Engineer: The target is an archaeal TIGR00725 family protein: MHAINIGIIGGSHTDDYYCSIAYKVGELLAKKNIVVICGGKEGIMECVSKGVSDNNGIVIGILPGNDKTEGNRYLTIAMPTGIGYMRNFLIVRASDALIAIEGFSGTTSEAAFAISEGKTVVSIGDLDIKRKETDGKLIRASDPEEAVEIAISEATKHAHNKIDKSL

The starting nanobody, numbered sequentially rather than by an antibody scheme, is: QVQLQESGGGLVQAGGSLRLSCTYSGQTSNIYRFGWFRQAPGKERETVATIYLATGRLQYADAVKGRFTISRDNAKDTVYLEMNSLKPEDTAVYYCASRSVTEYGDLVDNWGQGTQVTVSS

The predicted pose of the binder on its target:
């Protein structure tokens, strides 16, 4: 049995409003012993990392470059990959469910990739993605508490399904 | 669908106590929260208490903090509202509600029929 991982996707630039939301998401996940996966850089990624770090949680930054010092100062583990934007695939694959916070085209592409792979994305923001019936879910949440609650529930269901299918 | 059935309402004197029960059945595996709500005559429905199933977190309206307790007995498929130190202002129809995630990702509420609580002075 391995830990439940929840990915956080969001832009490298943000405002105080969405930063406070990201921080609260990180805090709530840390208090439930969820391992947080993110891109490890600035903006939403840094705000959520601070919320996790301040609450003694684990946040893993999957970095696009070659040097772990490029990660934000709040990461528990900075994991350089050297594969650039392709590292977004690793964030999705490492996650049992994801929370998207704010976000524009980059966040939308990560969310769409996750959904096409059958994973649930909980959005705090205006993401809208056309889905096939067999894709993962896109769930809009109104606040950090609701988003975390739904994401943990969905991540837990996903982890149980994988165990059943692992034969 | 989710079916919810409240019970335990009635007439009680101010300062008294009641325990409301909400038995749930049907497709309950996708429920992520339950809540108790109330509506007094001529007023809007308001949230009283919420219980979140994944985290166990509880939330209460300010007017009832310290007097009411929400809880769930998963073995009995029942959510409770323990109401102590009741005041005439607590007089209302009390509703149990659940919120679920559908297979399409939509959030859906299910409501009970309500139970009357009347607190006499």
């Amino acid at each position: 049995m391995h830990a439940i991982n929840i990915g956080i996707i969001g832009g490298s630039h943000t405002d105080d409003y969405y930063c406070s939301i990201a921080y609260k998401v990180g805090e709530l996940l840390a208090k439930k012993n969820i391992v947080v996966i993110c891109g490890g850089k600035e903006g939403i990624m840094e705000c959520v990392s601070k919320g996790v770090s301040d609450n003694n949680g684990i946040v893993i930054g999957i970095l696009p470059g070659n040097d772990k010092t490029e990660g934000n100062r709040y990461l528990t583990i900075a994991m350089p990959t050297g594969i650039g934007y392709m590292r977004n695939f690793l964030i999705v694959r490492a996650s049992d469910a994801l929370i998207a916070i704010e976000g524009f085209s980059g966040t939308t592409s990560e969310a769409a990739f996750a959904i096409s792979e059958g994973k649930t994305v909980v959005s705090i923001g205006d993401l809208d993605i056309k889905r096939k019936e067999t894709d993962g879910k896109l769930i809009r949440a109104s606040d950090p508490e609701e988003a975390v609650e739904i994401a943990i529930s969905e991540a837990t269901k996903h982890a149980h399904n994988k165990i059943d299918k692992s034969l | 669908q989710v079916q919810l059935q409240e019970s335990g309402g009635g007439l009680v004197q101010a300062g008294g106590s009641l325990r409301l029960s909400c038995t749930y059945s049907g497709q309950t595996s996708n429920i992520y929260r339950f809540g108790w709500f109330r509506q007094a005559p001529g007023k809007e429905r308001e949230t009283v208490a919420t219980i979140y199933l994944a985290t166990g977190r509880l939330q209460y309206a300010d007017a009832v903090k310290g007097r009411f307790t929400i809880s769930r007995d998963n073995a009995k498929d029942t959510v409770y509202l323990e109401m102590n130190s009741l005041k005439p202002e607590d007089t209302a129809v009390y509703y149990c509600a659940s919120r679920s995630v559908t297979e399409y990702g939509d959030l859906v509420d299910n409501w009970g029929q309500g139970t009357q609580v009347t607190v006499s002075s």

Analyst: All structures and binding outcomes here are computed predictions, not measurements.

Engineer: The first mutant changes the binder's Y to F at position 32 in CDR1 and Y to Q at position 104 in CDR3. What happens?

Analyst: Predicted binding is stronger, and this becomes the current lead. Without its hydroxyl, binder residue 32 loses a hydrogen bond to target E146, but it still lies against E146 and I150 and adds E149. Binder Q104 keeps the backbone hydrogen bond to target R131. Since the mutations come together, neither can take the credit alone.

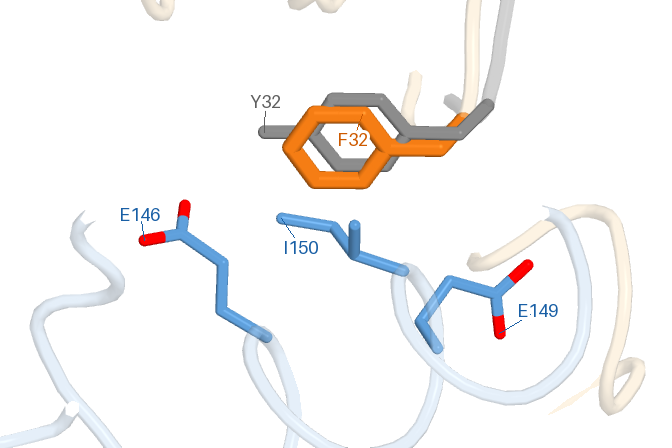
Y to F at binder position 32, with the old side chain gray, the new one orange, and target E146, E149 and I150 blue. The close-ups each come from a single predicted structure, whose polar contacts are dashed; the text counts only contacts that most of the models share.

Engineer: What about Y to K at position 52, in CDR2?

Analyst: That is predicted to weaken binding greatly, so Y52 stays. Its ring rests against target E145 and E149. Lysine might seem suited to those acids, but the mutant cannot be placed reliably on the target. Perhaps the ring's broad surface matters more than opposite charge.

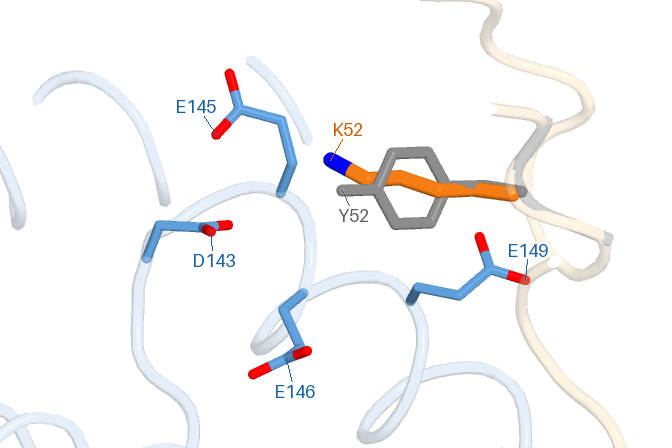
Y to K at binder position 52, laid onto the earlier design's pose beside target D143, E145, E146 and E149.

Engineer: And G to F at position 105, in CDR3?

Analyst: It is a far poorer predicted binder and is dropped. Binder G105 only grazes target K137, L138 and I139, and with phenylalanine no dependable complex emerges. The ring may lack room, or the loop may need glycine's flexibility.

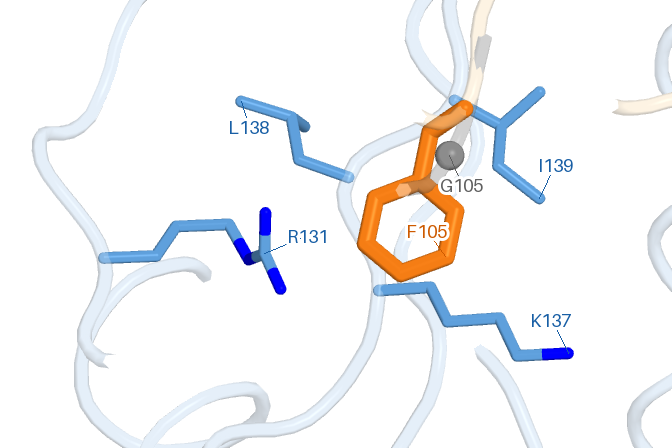
G to F at binder position 105, with target R131, K137, L138 and I139.

Engineer: How does R to Y at position 33, in CDR1, fare?

Analyst: Predicted binding is much weaker, so R33 stays. It forms a salt bridge with target E146, which neutral tyrosine cannot replace. That is a plausible cause, though the mutant's placement is too uncertain to show new contacts.

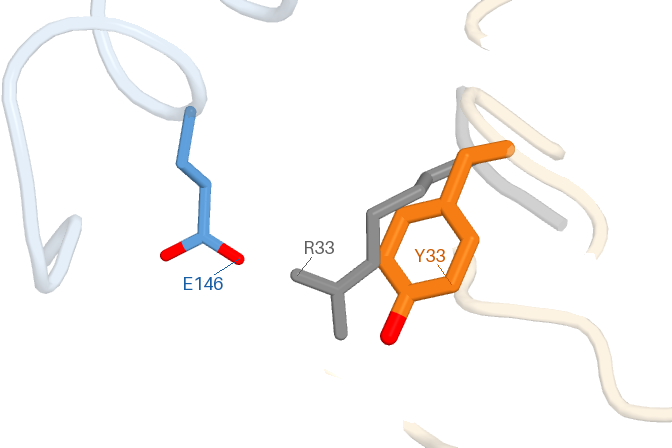
R to Y at binder position 33, with target E146.

Engineer: What does F to W at binder position 32 do?

Analyst: It is predicted to weaken binding sharply, and the current lead stands. Binder F32 fits against target E146, E149 and I150, whereas the tryptophan mutant has no convincing docked arrangement. The larger ring may be too bulky for a site that accepts phenylalanine or tyrosine.

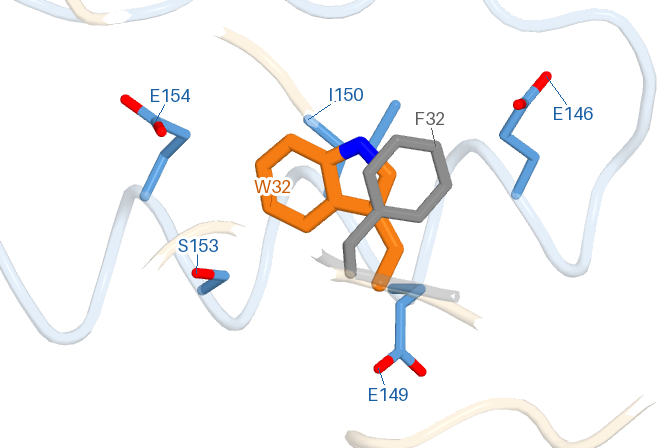
F to W at binder position 32, with target E146, E149, I150, S153 and E154.

Engineer: And T to S at position 55, in CDR2?

Analyst: Predicted binding is about the same, so T55 is retained. Serine preserves the backbone hydrogen bonds to target K32 and E149, the packing against K32, and the side-chain hydrogen bond to E149. Both residues offer a hydroxyl, and threonine's extra methyl appears to add little.

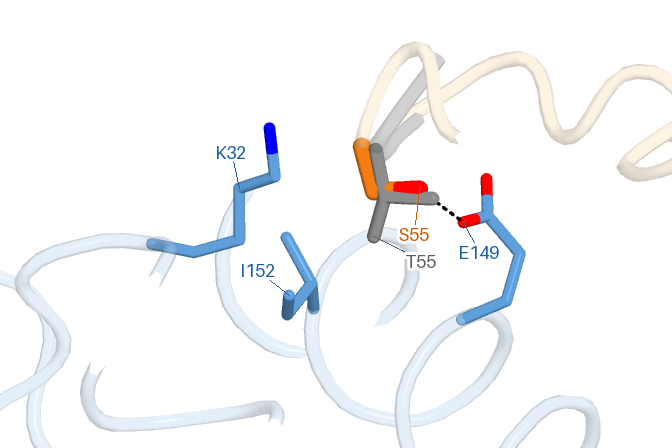
T to S at binder position 55, with target K32, E149 and I152.

Engineer: What comes of Y to F at binder position 52?

Analyst: Predicted binding hardly changes, and the current lead keeps tyrosine. Phenylalanine still meets target E149, though contact with E145 goes. Taken with the lysine mutant, this suggests that the ring matters and its hydroxyl is dispensable.

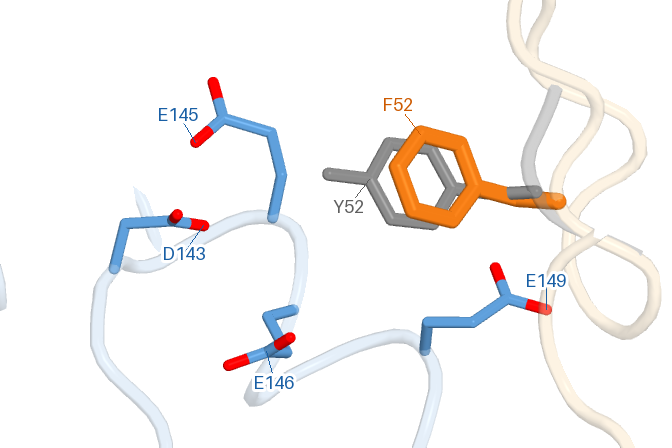
Y to F at binder position 52, with target D143, E145, E146 and E149.

Engineer: How about S to Y at position 29, in CDR1?

Analyst: It is a comparable predicted binder and is not carried forward. Serine just brushes target K157, while tyrosine lies against it. Extra contact with a flexible lysine may be worth little.

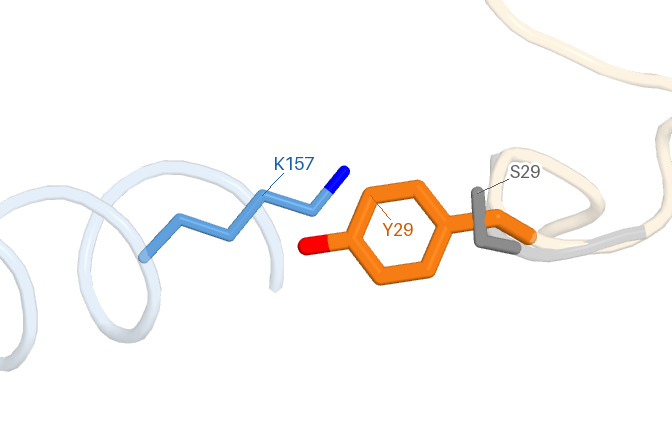
S to Y at binder position 29, with target K157.

Engineer: And A to V at position 54, in CDR2?

Analyst: This is predicted to strengthen binding, and the mutant becomes the current lead. Valine keeps alanine's backbone hydrogen bond and packing with target E149, and also reaches I152 and S153. Its branched, nonpolar side chain probably fills space along that helix more fully.

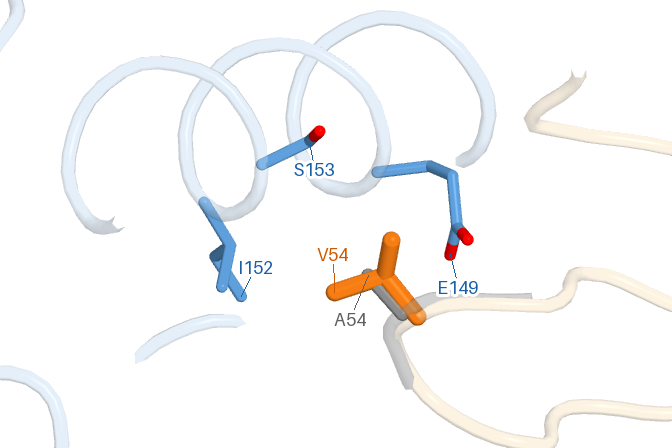
A to V at binder position 54, with target E149, I152 and S153.

Engineer: Next door in CDR2, what about L to S at position 53?

Analyst: Predicted binding is weaker, so L53 stays. Either residue makes the backbone hydrogen bond to target E149, so the local contacts do not explain the result. Elsewhere, binder L107 loses touch with target I150, which could reflect an indirect shift in the loops.

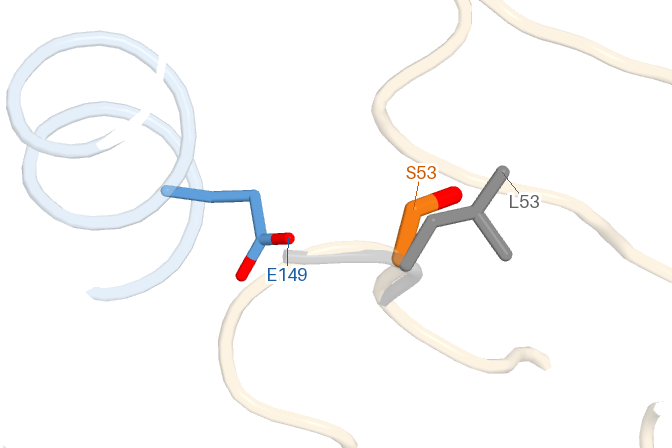
L to S at binder position 53, with target E149.

Engineer: What happens with F to V at binder position 32?

Analyst: The mutant is a poorer predicted binder and is set aside. Valine still touches target I150 but no longer reaches E146 or E149. With valine apparently too small and tryptophan too large, a single aromatic ring seems to fit best.

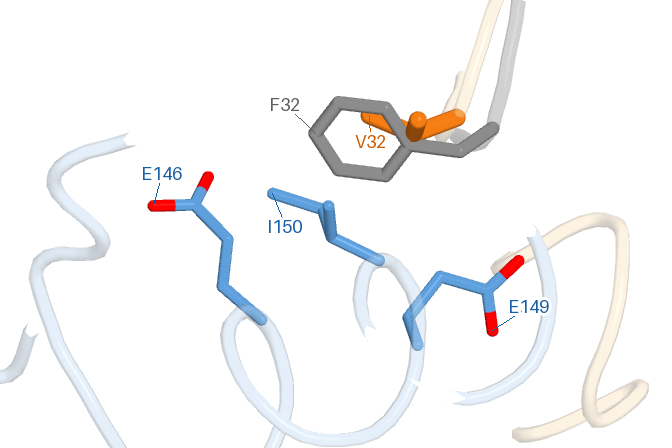
F to V at binder position 32, with target E146, E149 and I150.

Engineer: And R to W at position 57, in CDR2?

Analyst: Predicted binding is much stronger, making this the current lead. Arginine touches target E145 but sits near the similarly positive K24. Tryptophan removes that charge and spreads across target L28, K32, E145 and V148. Covering this partly nonpolar patch and relieving repulsion probably both help. The gain comes even though binder N30 loses its hydrogen bond to target K157, and binder L107 its contact with target I150.

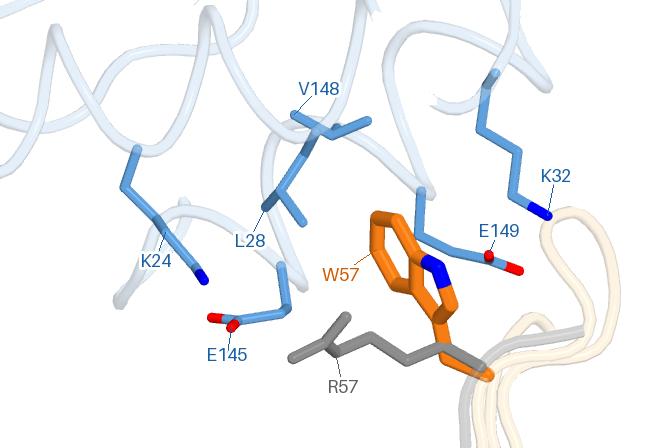
R to W at binder position 57, with target K24, L28, K32, E145, V148 and E149.

Engineer: How does L to E at position 107, in CDR3, turn out?

Analyst: It is predicted to weaken binding severely, so L107 remains. Leucine makes a hydrophobic contact with target I139. Glutamate gives that up and puts a negative charge near target E146, so lost packing and repulsion are both likely costs.

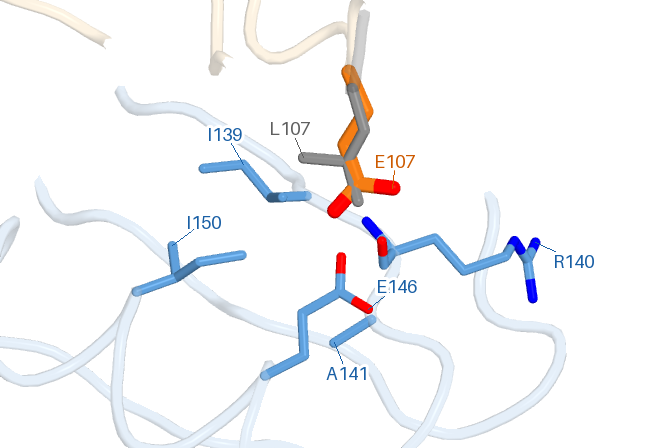
L to E at binder position 107, with target I139, R140, A141, E146 and I150.

Engineer: What about V to Y at position 101, also in CDR3?

Analyst: Predicted binding is roughly unchanged, and the current lead keeps valine. Tyrosine preserves the packing against target I139 and I150 and adds a hydrogen bond to E154. The loop's other contacts shift: binder E103 replaces Q104 in bonding to target R131, binder G105 gains a backbone hydrogen bond with target R140, and binder L107 leaves target I139. The gains and losses may cancel.

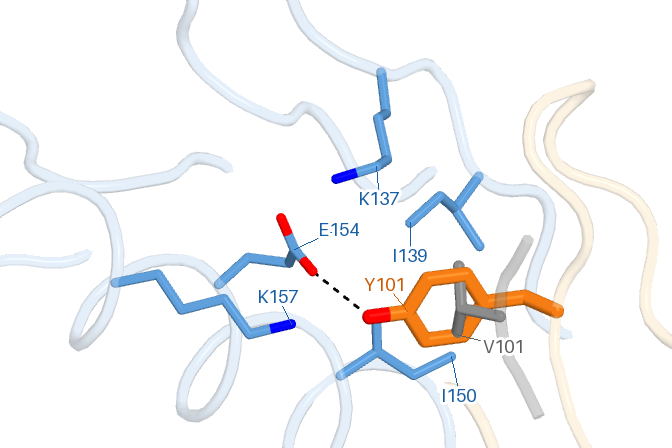
V to Y at binder position 101, with target K137, I139, I150, E154 and K157.

Engineer: And V to R at binder position 101?

Analyst: That gives a much poorer predicted binder, so V101 stays. Arginine gains a salt bridge with target E154 and a hydrogen bond to S153, but sits near the target's positive K137 and K157. Packing against target I139 and I150 disappears, and binder L107 also loses I139. Valine and tyrosine both cover those isoleucines, which suggests that the new polar bonds cannot offset repulsion and lost nonpolar contact.

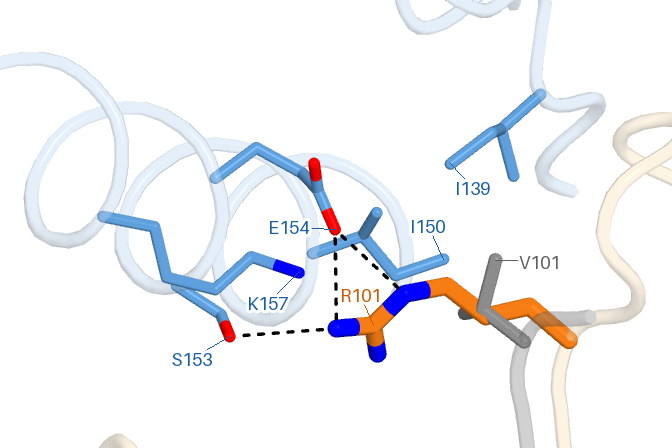
V to R at binder position 101, with target I139, I150, S153, E154 and K157.

Engineer: Which design comes out best overall?

Analyst: The one carrying F32, V54, W57 and Q104. It is a far better predicted binder than the starting nanobody, with a confidently modelled interface: QVQLQESGGGLVQAGGSLRLSCTYSGQTSNIFRFGWFRQAPGKERETVATIYLVTGWLQYADAVKGRFTISRDNAKDTVYLEMNSLKPEDTAVYYCASRSVTEQGDLVDNWGQGTQVTVSS

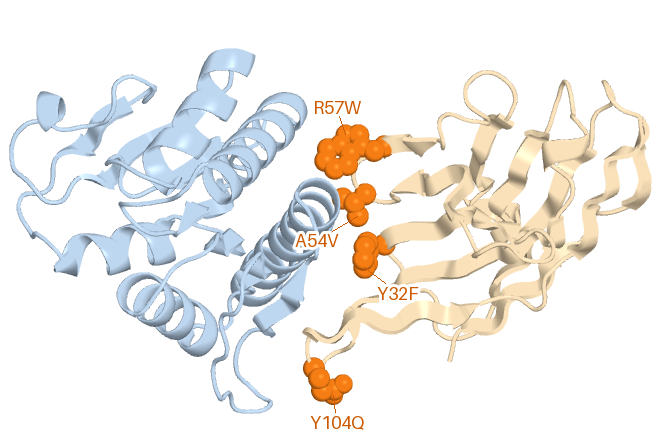
The whole final complex, with the target pale blue, the binder pale orange, and side chains that differ from the start as orange spheres.

Engineer: So what does this target want from a binder?

Analyst: The predictions favor a binder that grips the target helix running through E145 to S153. Binder R33 and R99 supply positive partners for target E146, while the backbone of binder residues 53 to 55 and a small hydroxyl side chain at 55 hydrogen-bond to target E149.

Around those bonds, they favor well-sized packing groups on the binder: single aromatic rings at 32 and 52, leucine over serine at 53, valine at 54 against target I152, and tryptophan at 57 over target L28 and V148. In CDR3, they favor valine or tyrosine at 101 and leucine at 107 to cover target I139, with glycine kept at 105.

The changes to avoid in the binder are losing the charge at 33 or the ring at 52, too much or too little bulk at 32, and a large ring at 105. The predictions also disfavor charges that land beside like charges on the target, as with arginine at 57 or 101 and glutamate at 107, even where a salt bridge is available.